# Antibody Fv variants against a UPF0175 family protein

Target, a UPF0175 family protein: MRTIDVPSDVYDSIPVPEDEREDVLRRELAVSLYREGMLSFGTARELADLSRKEFHQLLGDRNVERHYTTEELADDLEYGQR

Starting Fv: VH: QVQLQESGPGLVKPSETLSLTCTVSGFFVGDAYNHWVRQAPGKGLEWLGVITPDGKTYYNTPFTSRLTISVDTSKNQFSLKLSSVTAADTAVYYCARKEKGGRPHWGQGTLVTVSS VL: EIVLTQSPDFQSVTPKEKVTITCRASQSVLDLLHWYQQKPDQSPKLLIKHALILESGIPSRFSGSGSGTDFTLTINSLEAEDAATYYCQQRFSYPYTFGQGTKLEIK

Folding the sequences together gives this model.
Amino acid sequence: MRTIDVPSDVYDSIPVPEDEREDVLRRELAVSLYREGMLSFGTARELADLSRKEFHQLLGDRNVERHYTTEELADDLEYGQR
Amino acid sequence: QVQLQESGPGLVKPSETLSLTCTVSGFFVGDAYNHWVRQAPGKGLEWLGVITPDGKTYYNTPFTSRLTISVDTSKNQFSLKLSSVTAADTAVYYCARKEKGGRPHWGQGTLVTVSS
Amino acid sequence: EIVLTQSPDFQSVTPKEKVTITCRASQSVLDLLHWYQQKPDQSPKLLIKHALILESGIPSRFSGSGSGTDFTLTINSLEAEDAATYYCQQRFSYPYTFGQGTKLEIK
Repeated sequence: MRTIDVPSDVYDSIPVPEDEREDVLRRELAVSLYREGMLSFGTARELADLSRKEFHQLLGDRNVERHYTTEELADDLEYGQR
Repeated sequence: QVQLQESGPGLVKPSETLSLTCTVSGFFVGDAYNHWVRQAPGKGLEWLGVITPDGKTYYNTPFTSRLTISVDTSKNQFSLKLSSVTAADTAVYYCARKEKGGRPHWGQGTLVTVSS
Repeated sequence: EIVLTQSPDFQSVTPKEKVTITCRASQSVLDLLHWYQQKPDQSPKLLIKHALILESGIPSRFSGSGSGTDFTLTINSLEAEDAATYYCQQRFSYPYTFGQGTKLEIK
């Protein structure tokens, strides 16, 4: 497990109560890194700790366009030909 | 397996202090956000306040002058004190507990009646 | 304080039908909106966390959607055991608040 250090005054300035804050930060980071093409769907989903269906729904609710890699396209084609 | 159990007097006289205790089993009381919620008969849920793992308290606005939430780590309990009660404070009182990233756990609730 | 307004306050519903309950927040709560079910003489039970995530052990006929200010709880095929009062709760800012509740009864 890797961690990143956040200055305490920055962390304490986030306007979300602490008991929800880590979950919010994790989801927002996952969405942002996926939107920017820095993480694949599966890796961003793992970061958000969500199922495939849940992460797909989260991206939709945030108006994030799904990026198709060669692997993702191959998976979709295999499913569709079944 | 987390269990929460409310305890305290079921009847409190007007103007006195309502005092309840929540006993936590299965987890350390100090590792969680410990909440009190109430529900007047036939009414909706009302959040009263929370005590955080670092000992900070946040109270719902109508209760800021009357409510105290505290933790006793030696007994693995957290408590509610509500001063100067009236009949309007008659309700079922729930304790609830949530860790960061965890699911909330609720007690069964205890009815407190404020009556002469 | 963030006010949550649920609609409807009460609904009498036939089994197997689809039920939709809405929750509107007075300001954005992002996705920090949760749905509870409460049956008579029981404590509230979490159904949906973070607007859309079904809690473990909750039947798949329940679903949630929305973000920001407008949220929906859906029961796709109502069962008799779903007769209860439903509350939304925001955990975006203290004080945490609940909606006024929606009571569902079976016709």

The site spans a target loop, P15 to E20, and neighbouring helices. The heavy chain meets the loop's acidic E18 and D19. The light chain covers V16, P17 and E20, along with a helical surface bearing R27, E54, Q57, L58 and R62.

Binder residues carry H: (heavy) or L: (light) and are numbered sequentially along each chain; target residues have no prefix. All structures and binding effects here are computed, not measured. Each design edits the parent sequence, the best one so far.

## 1. L:S93E

L:S93 in CDR-L3 only grazes P17. With glutamate, predicted binding is unchanged. The new side chain also just brushes P17, suggesting that this peripheral position has room for a charge.

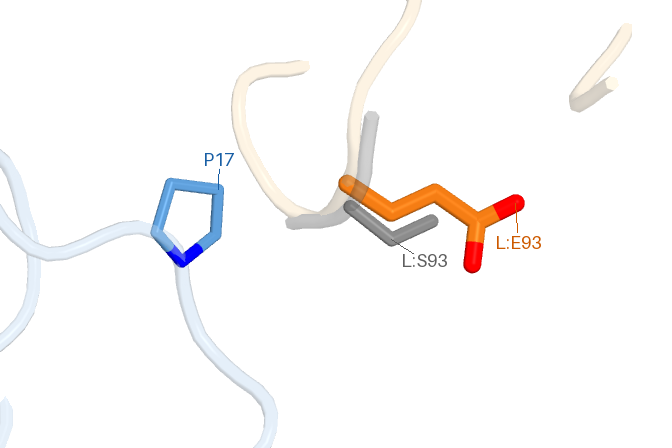
L:S93E beside P17, with the old side chain gray, the new one orange and the target blue. Throughout, dashed lines are the polar contacts of just the one model drawn; the discussion ignores those that don't recur across predictions.

## 2. H:H35Q/L:L52K/L:Y96A

H:H35 lightly contacts D19, and L:L52 in CDR-L2 rests against E54, Q57 and L58. L:Y96 covers P17 and hydrogen-bonds to D19. Predicted affinity decreases. The model yields no reliable pose, so contacts cannot explain the loss or assign it to one edit.

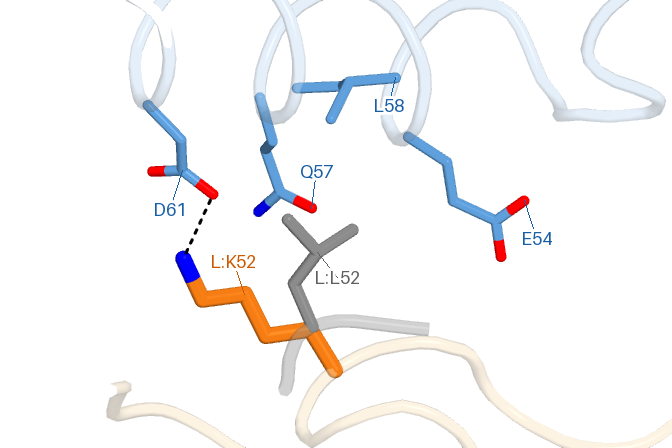
L:L52K with E54, Q57, L58 and D61.

## 3. L:D31E/L:I53Y

L:D31 in CDR-L1 forms salt bridges with R27 and R62, while L:I53 lies against L50 and E54. Predicted binding stays about the same. L:E31 keeps the R62 bridge but approaches the like-charged E28, and L:Y53 adds packing against R27. Gains and losses may cancel.

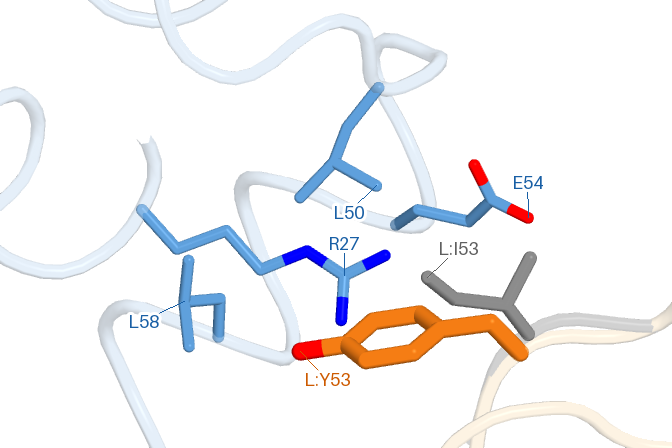
L:I53Y with R27, L50, E54 and L58.

## 4. L:L52I/L:F92P/L:Y94N

L:L52 contacts E54, Q57 and L58; in CDR-L3, L:F92 covers V16 and L:Y94 covers P17. The combination is predicted to destabilize the complex. No dependable pose emerges, so the loss of aromatic packing is only a possible cause.

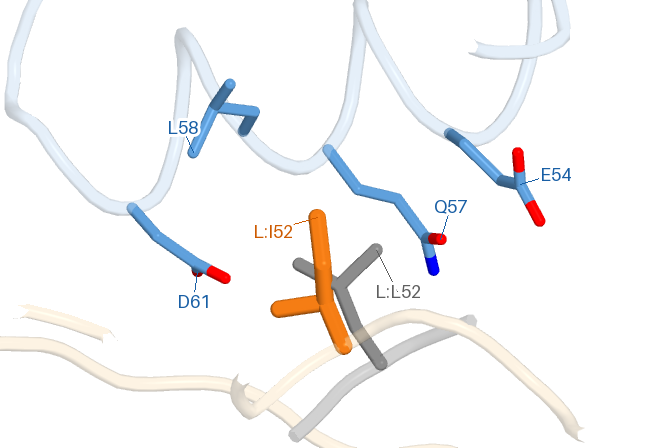
L:L52I with E54, Q57, L58 and D61.

## 5. L:H34K/L:F92L

L:H34 has marginal contact with E20, and L:F92 sits on V16. The modelled interaction holds steady. L:K34 finds no lasting partner, and L:L92 merely skims P15 to P17. New salt bridges, H:K98 to D23 and L:K49 to E54, may offset the thinner packing.

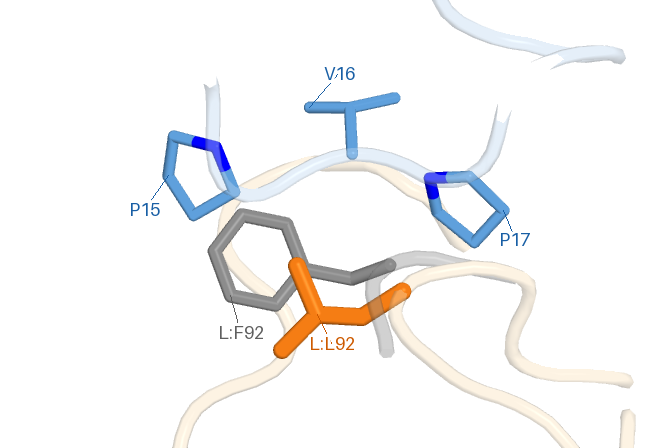
L:F92L beside P15, V16 and P17.

## 6. L:I53H

L:I53 in CDR-L2 leans on L50 and E54. Histidine leaves predicted affinity about level. It retains the L50 contact and hydrogen-bonds to E54, so this position appears to accept a polar ring as readily as an aliphatic group.

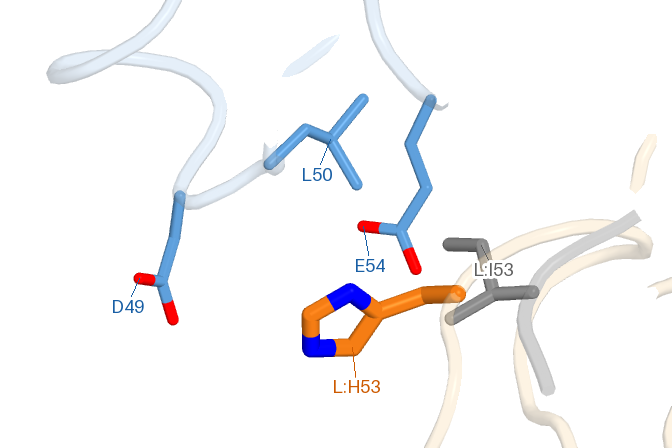
L:I53H with D49, L50 and E54.

## 7. H:V29I/H:K100D/L:R91T

H:V29 has no stable target contact, whereas H:K100 forms a salt bridge with E18 and L:R91 with E20. Predicted binding is essentially unchanged. H:I29 stays off the target, H:D100 brings negative charge near D19, and L:T91 packs against and hydrogen-bonds to E20. That contact and a new H:K98 bridge to D19 may balance the repulsion.

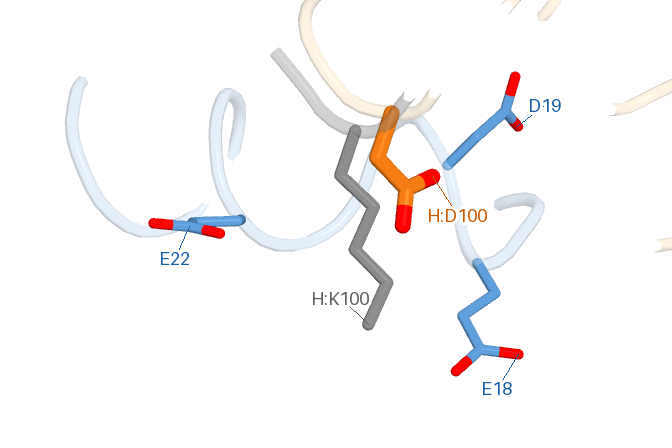
H:K100D near E18, D19 and E22.

## 8. H:R103S/L:L30I/L:F92Y

Neither H:R103 nor L:L30 consistently touches the target; L:F92 contacts V16. Predicted affinity increases, and this design becomes the parent sequence.

L:I30 reaches V24, and L:Y92 spans P15 and V16. H:S103 remains out of contact, but elsewhere in CDR-H3, H:K98 gains salt bridges to D19 and E20, and H:G101 a backbone hydrogen bond with D19. Both added nonpolar packing and better charge pairing could contribute, and no single edit is isolated.

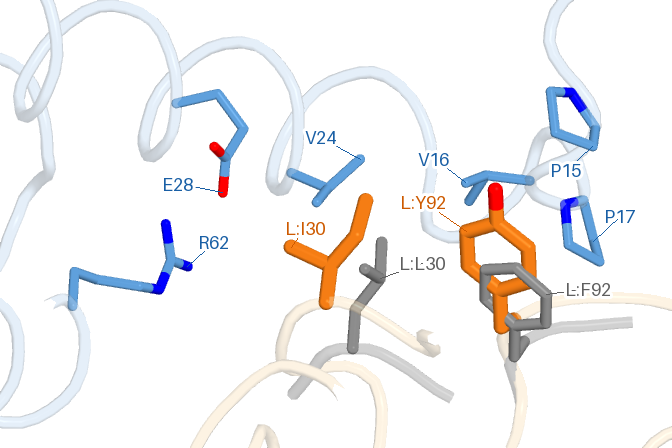
L:F92Y and L:L30I with P15, V16, P17 and V24.

## 9. L:D31Q/L:L52R/L:Y96M

L:D31 pairs with R27 and R62 while lying near E28. L:L52 contacts E54, Q57 and L58, and L:Y96 rests on P17. The modelled interaction gets weaker.

L:Q31 trades the salt bridges for a hydrogen bond to D61. L:R52 bridges to D61 but leaves E54 and L58, while L:M96 keeps P17. Framework hydrogen bonds from L:G64 to Q57 and L:G66 to D61 disappear. The new polar contacts apparently fall short of replacing the lost ones.

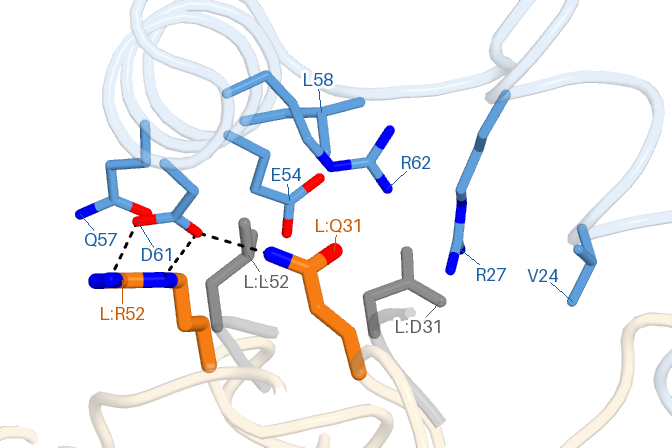
L:L52R and L:D31Q with R27, E54, Q57, L58, D61 and R62.

## 10. L:D31T

The L:D31 carboxylate engages R27 and R62. Predicted affinity decreases sharply with threonine, which makes only glancing contact with R27, L58 and R62. L:L52 also loses Q57. Pairing with the arginines seems to outweigh any repulsion from E28, consistent with the tolerance of glutamate in design 3.

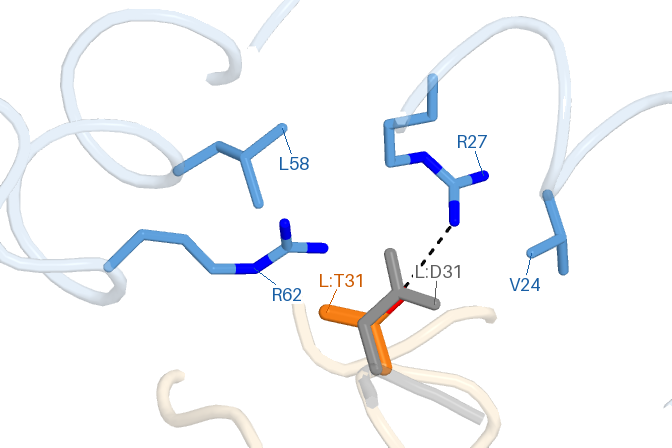
L:D31T with V24, R27, L58 and R62.

## 11. L:R91N

L:R91 in CDR-L3 makes a salt bridge with E20. The edit is expected to enhance affinity and enters the parent sequence. L:N91 hydrogen-bonds to E20 and packs against it, and L:H50 gains packing there too. A compact polar residue may seat E20 more snugly than arginine does. Threonine makes similar contacts in design 7, where accompanying edits could mask a benefit.

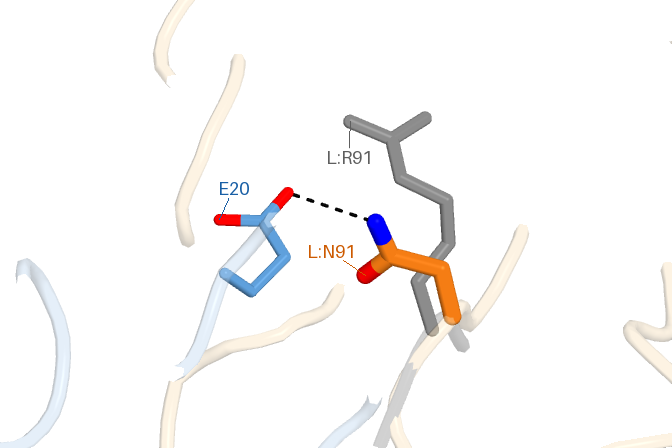
L:R91N beside E20.

## 12. L:V29I/L:Y92F

L:V29 makes no persistent target contact, and L:Y92 lies over P15 and V16. Predicted binding is improved, so both edits are carried forward. L:I29 stays off the target, the restored L:F92 contacts only V16, and H:K100 gains a salt bridge to E18. Contacts at the edited positions do not explain the gain; an indirect change in loop shape is possible.

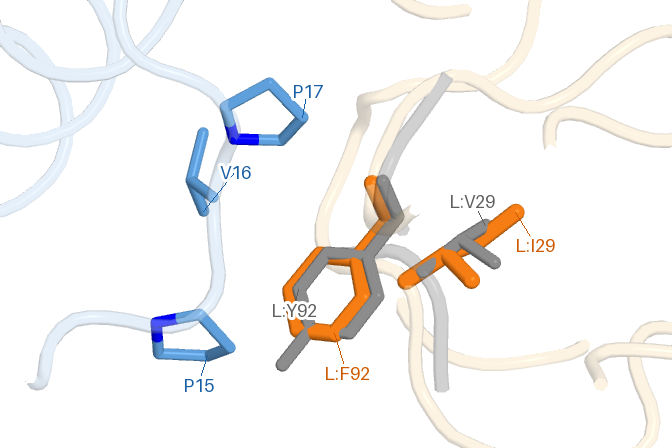
L:Y92F and L:V29I with P15, V16 and P17.

## 13. L:L52Y/L:Y94W

L:L52 fits against E54, Q57 and L58, and L:Y94 against P17. The pair is predicted to destabilize the complex greatly. L:W94 retains P17, but L:Y52 exchanges E54 for L50, and L:G64 loses its backbone hydrogen bond to Q57. The bulkier L:Y52 may displace the helix from the framework, although the tryptophan could share responsibility.

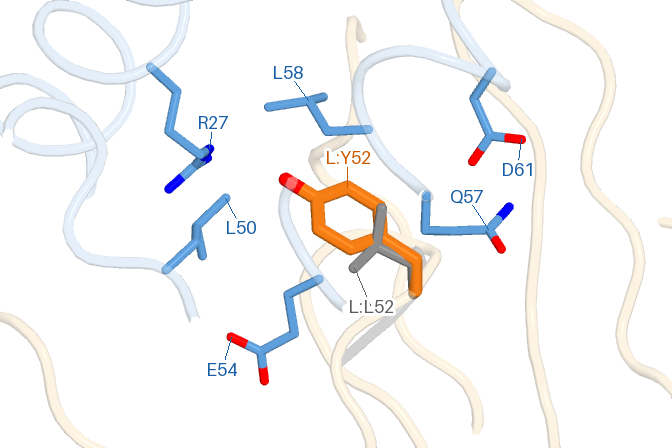
L:L52Y with L50, E54, Q57 and L58.

## 14. H:Y33F/H:K100H

H:Y33 hydrogen-bonds to E18, H:K100 forms salt bridges with E18 and E22, and both touch D19. Predicted binding is strongly reduced.

Both new rings lie against E18 and D19, and H:H100 hydrogen-bonds to the E18 backbone. The hydroxyl bond and the lysine's bridges are gone, and E18 now sits near the like-charged H:D54. Phenylalanine and a mostly neutral histidine probably complement this acidic patch poorly.

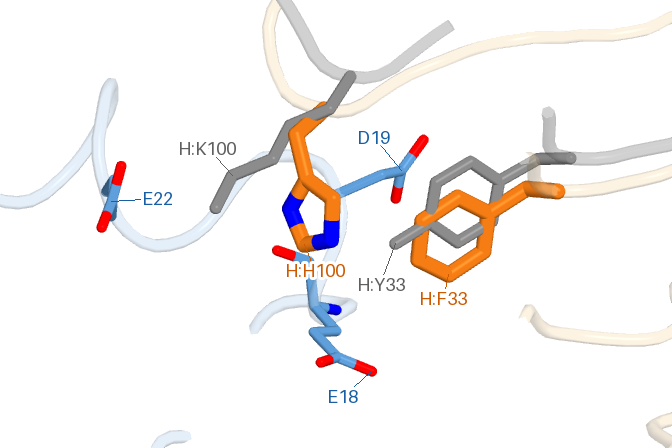
H:K100H and H:Y33F with E18, D19 and E22.

## 15. L:L52H

L:L52 nestles against E54, Q57 and L58. With histidine, the modelled interaction gets much weaker. The ring keeps those neighbours and adds a hydrogen bond to the E54 backbone, while L:S67 loses its bond to the D61 backbone. These contacts hardly account for so large a drop; burying a flat, polar ring may be costly.

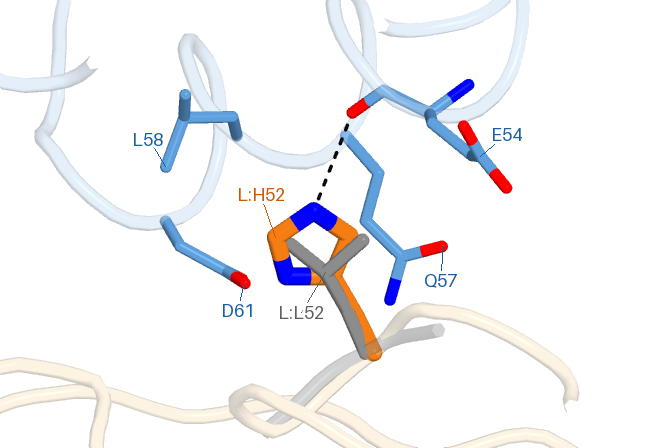
L:L52H with E54, Q57, L58 and D61.

## 16. H:Y33H

H:Y33 in CDR-H1 hydrogen-bonds to E18 and rests on D19. Predicted affinity is about the same. Histidine keeps only the D19 packing, so the hydrogen bond seems dispensable. This points toward H:K100H as the costlier edit in design 14, without proving it.

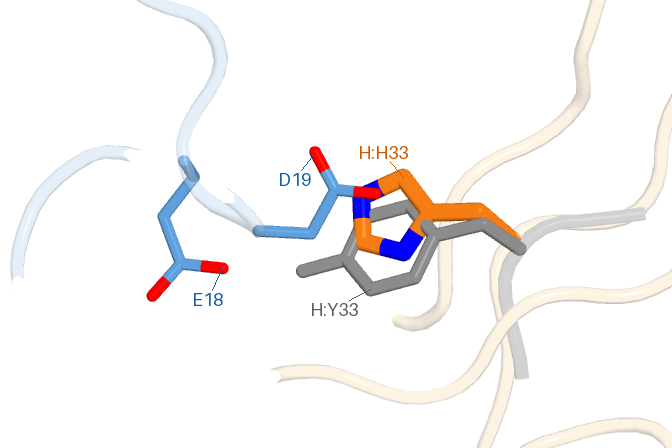
H:Y33H beside E18 and D19.

## 17. L:L52T

L:L52 spans E54, Q57 and L58. Threonine is expected to reduce affinity substantially. It reaches only Q57, and L:S67 loses its hydrogen bond to D61. With smaller, larger and more polar replacements all appearing in weaker predicted complexes, this surface seems to favor leucine's particular shape and hydrophobicity.

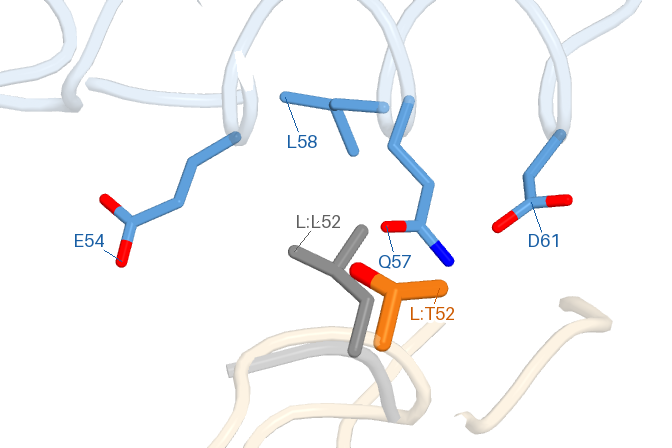
L:L52T with E54, Q57, L58 and D61.

## 18. H:K100Y

H:K100 in CDR-H3 pairs with E18 and E22 and lies along D19. Predicted affinity decreases. Tyrosine contacts E18 and D19 but cannot form salt bridges, and H:D54 again comes close to E18. The missing positive charge is a likely cause; design 7 may escape this cost through its different parent and accompanying edits.

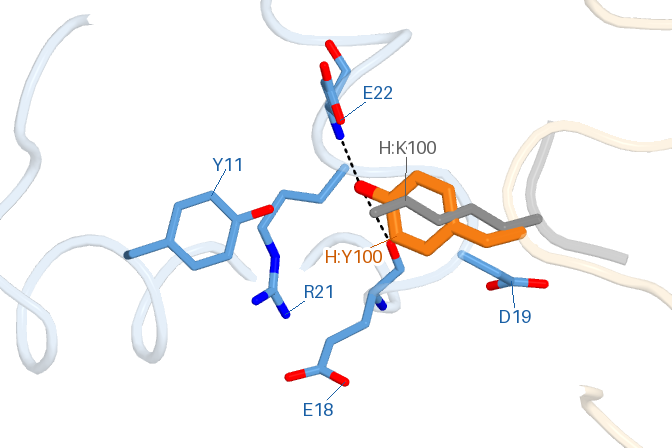
H:K100Y with E18, D19, R21 and E22.

## The resulting Fv

Design 12 is the best overall, differing from the start by H:R103S/L:V29I/L:L30I/L:R91N. Its predicted binding is greatly improved over the start, and its interface is modelled with moderate confidence.

Final Fv: VH: QVQLQESGPGLVKPSETLSLTCTVSGFFVGDAYNHWVRQAPGKGLEWLGVITPDGKTYYNTPFTSRLTISVDTSKNQFSLKLSSVTAADTAVYYCARKEKGGSPHWGQGTLVTVSS VL: EIVLTQSPDFQSVTPKEKVTITCRASQSIIDLLHWYQQKPDQSPKLLIKHALILESGIPSRFSGSGSGTDFTLTINSLEAEDAATYYCQQNFSYPYTFGQGTKLEIK

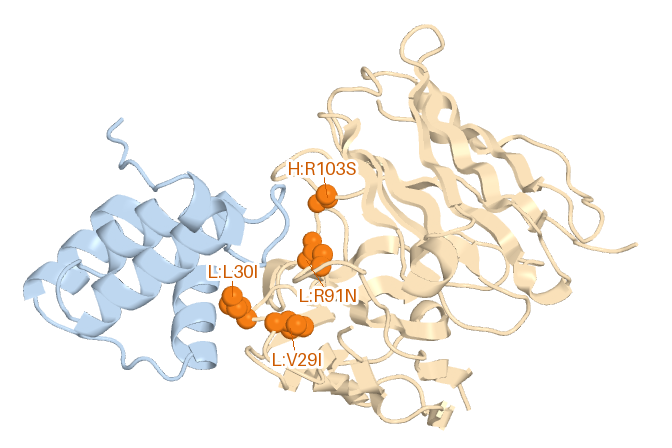
The final complex, with the target pale blue, the binder pale orange and side chains that differ from the start as orange spheres.

## What this target wants from a binder

On the helical surface, the predictions favor leucine at L:52 against E54, Q57 and L58, and an acidic residue at L:31 facing R27 and R62. Nearby, L:G64, L:G66 and L:S67 add framework hydrogen bonds to Q57 and D61.

Around the acidic loop, they favor lysines at H:98 and H:100, and a compact polar asparagine at L:91 beside E20, which L:H50 also engages. Nonpolar V16 and P17 are covered by L:L32 and the aromatic L:F92, L:Y94 and L:Y96. Isoleucines at L:29 and L:30 and serine at H:103 accompany predicted gains, though only in combinations.

The models tolerate histidine at H:33 or L:53 and glutamate at L:93. They argue against replacing L:L52, removing the charge of L:D31, or exchanging H:K100 for an aromatic ring.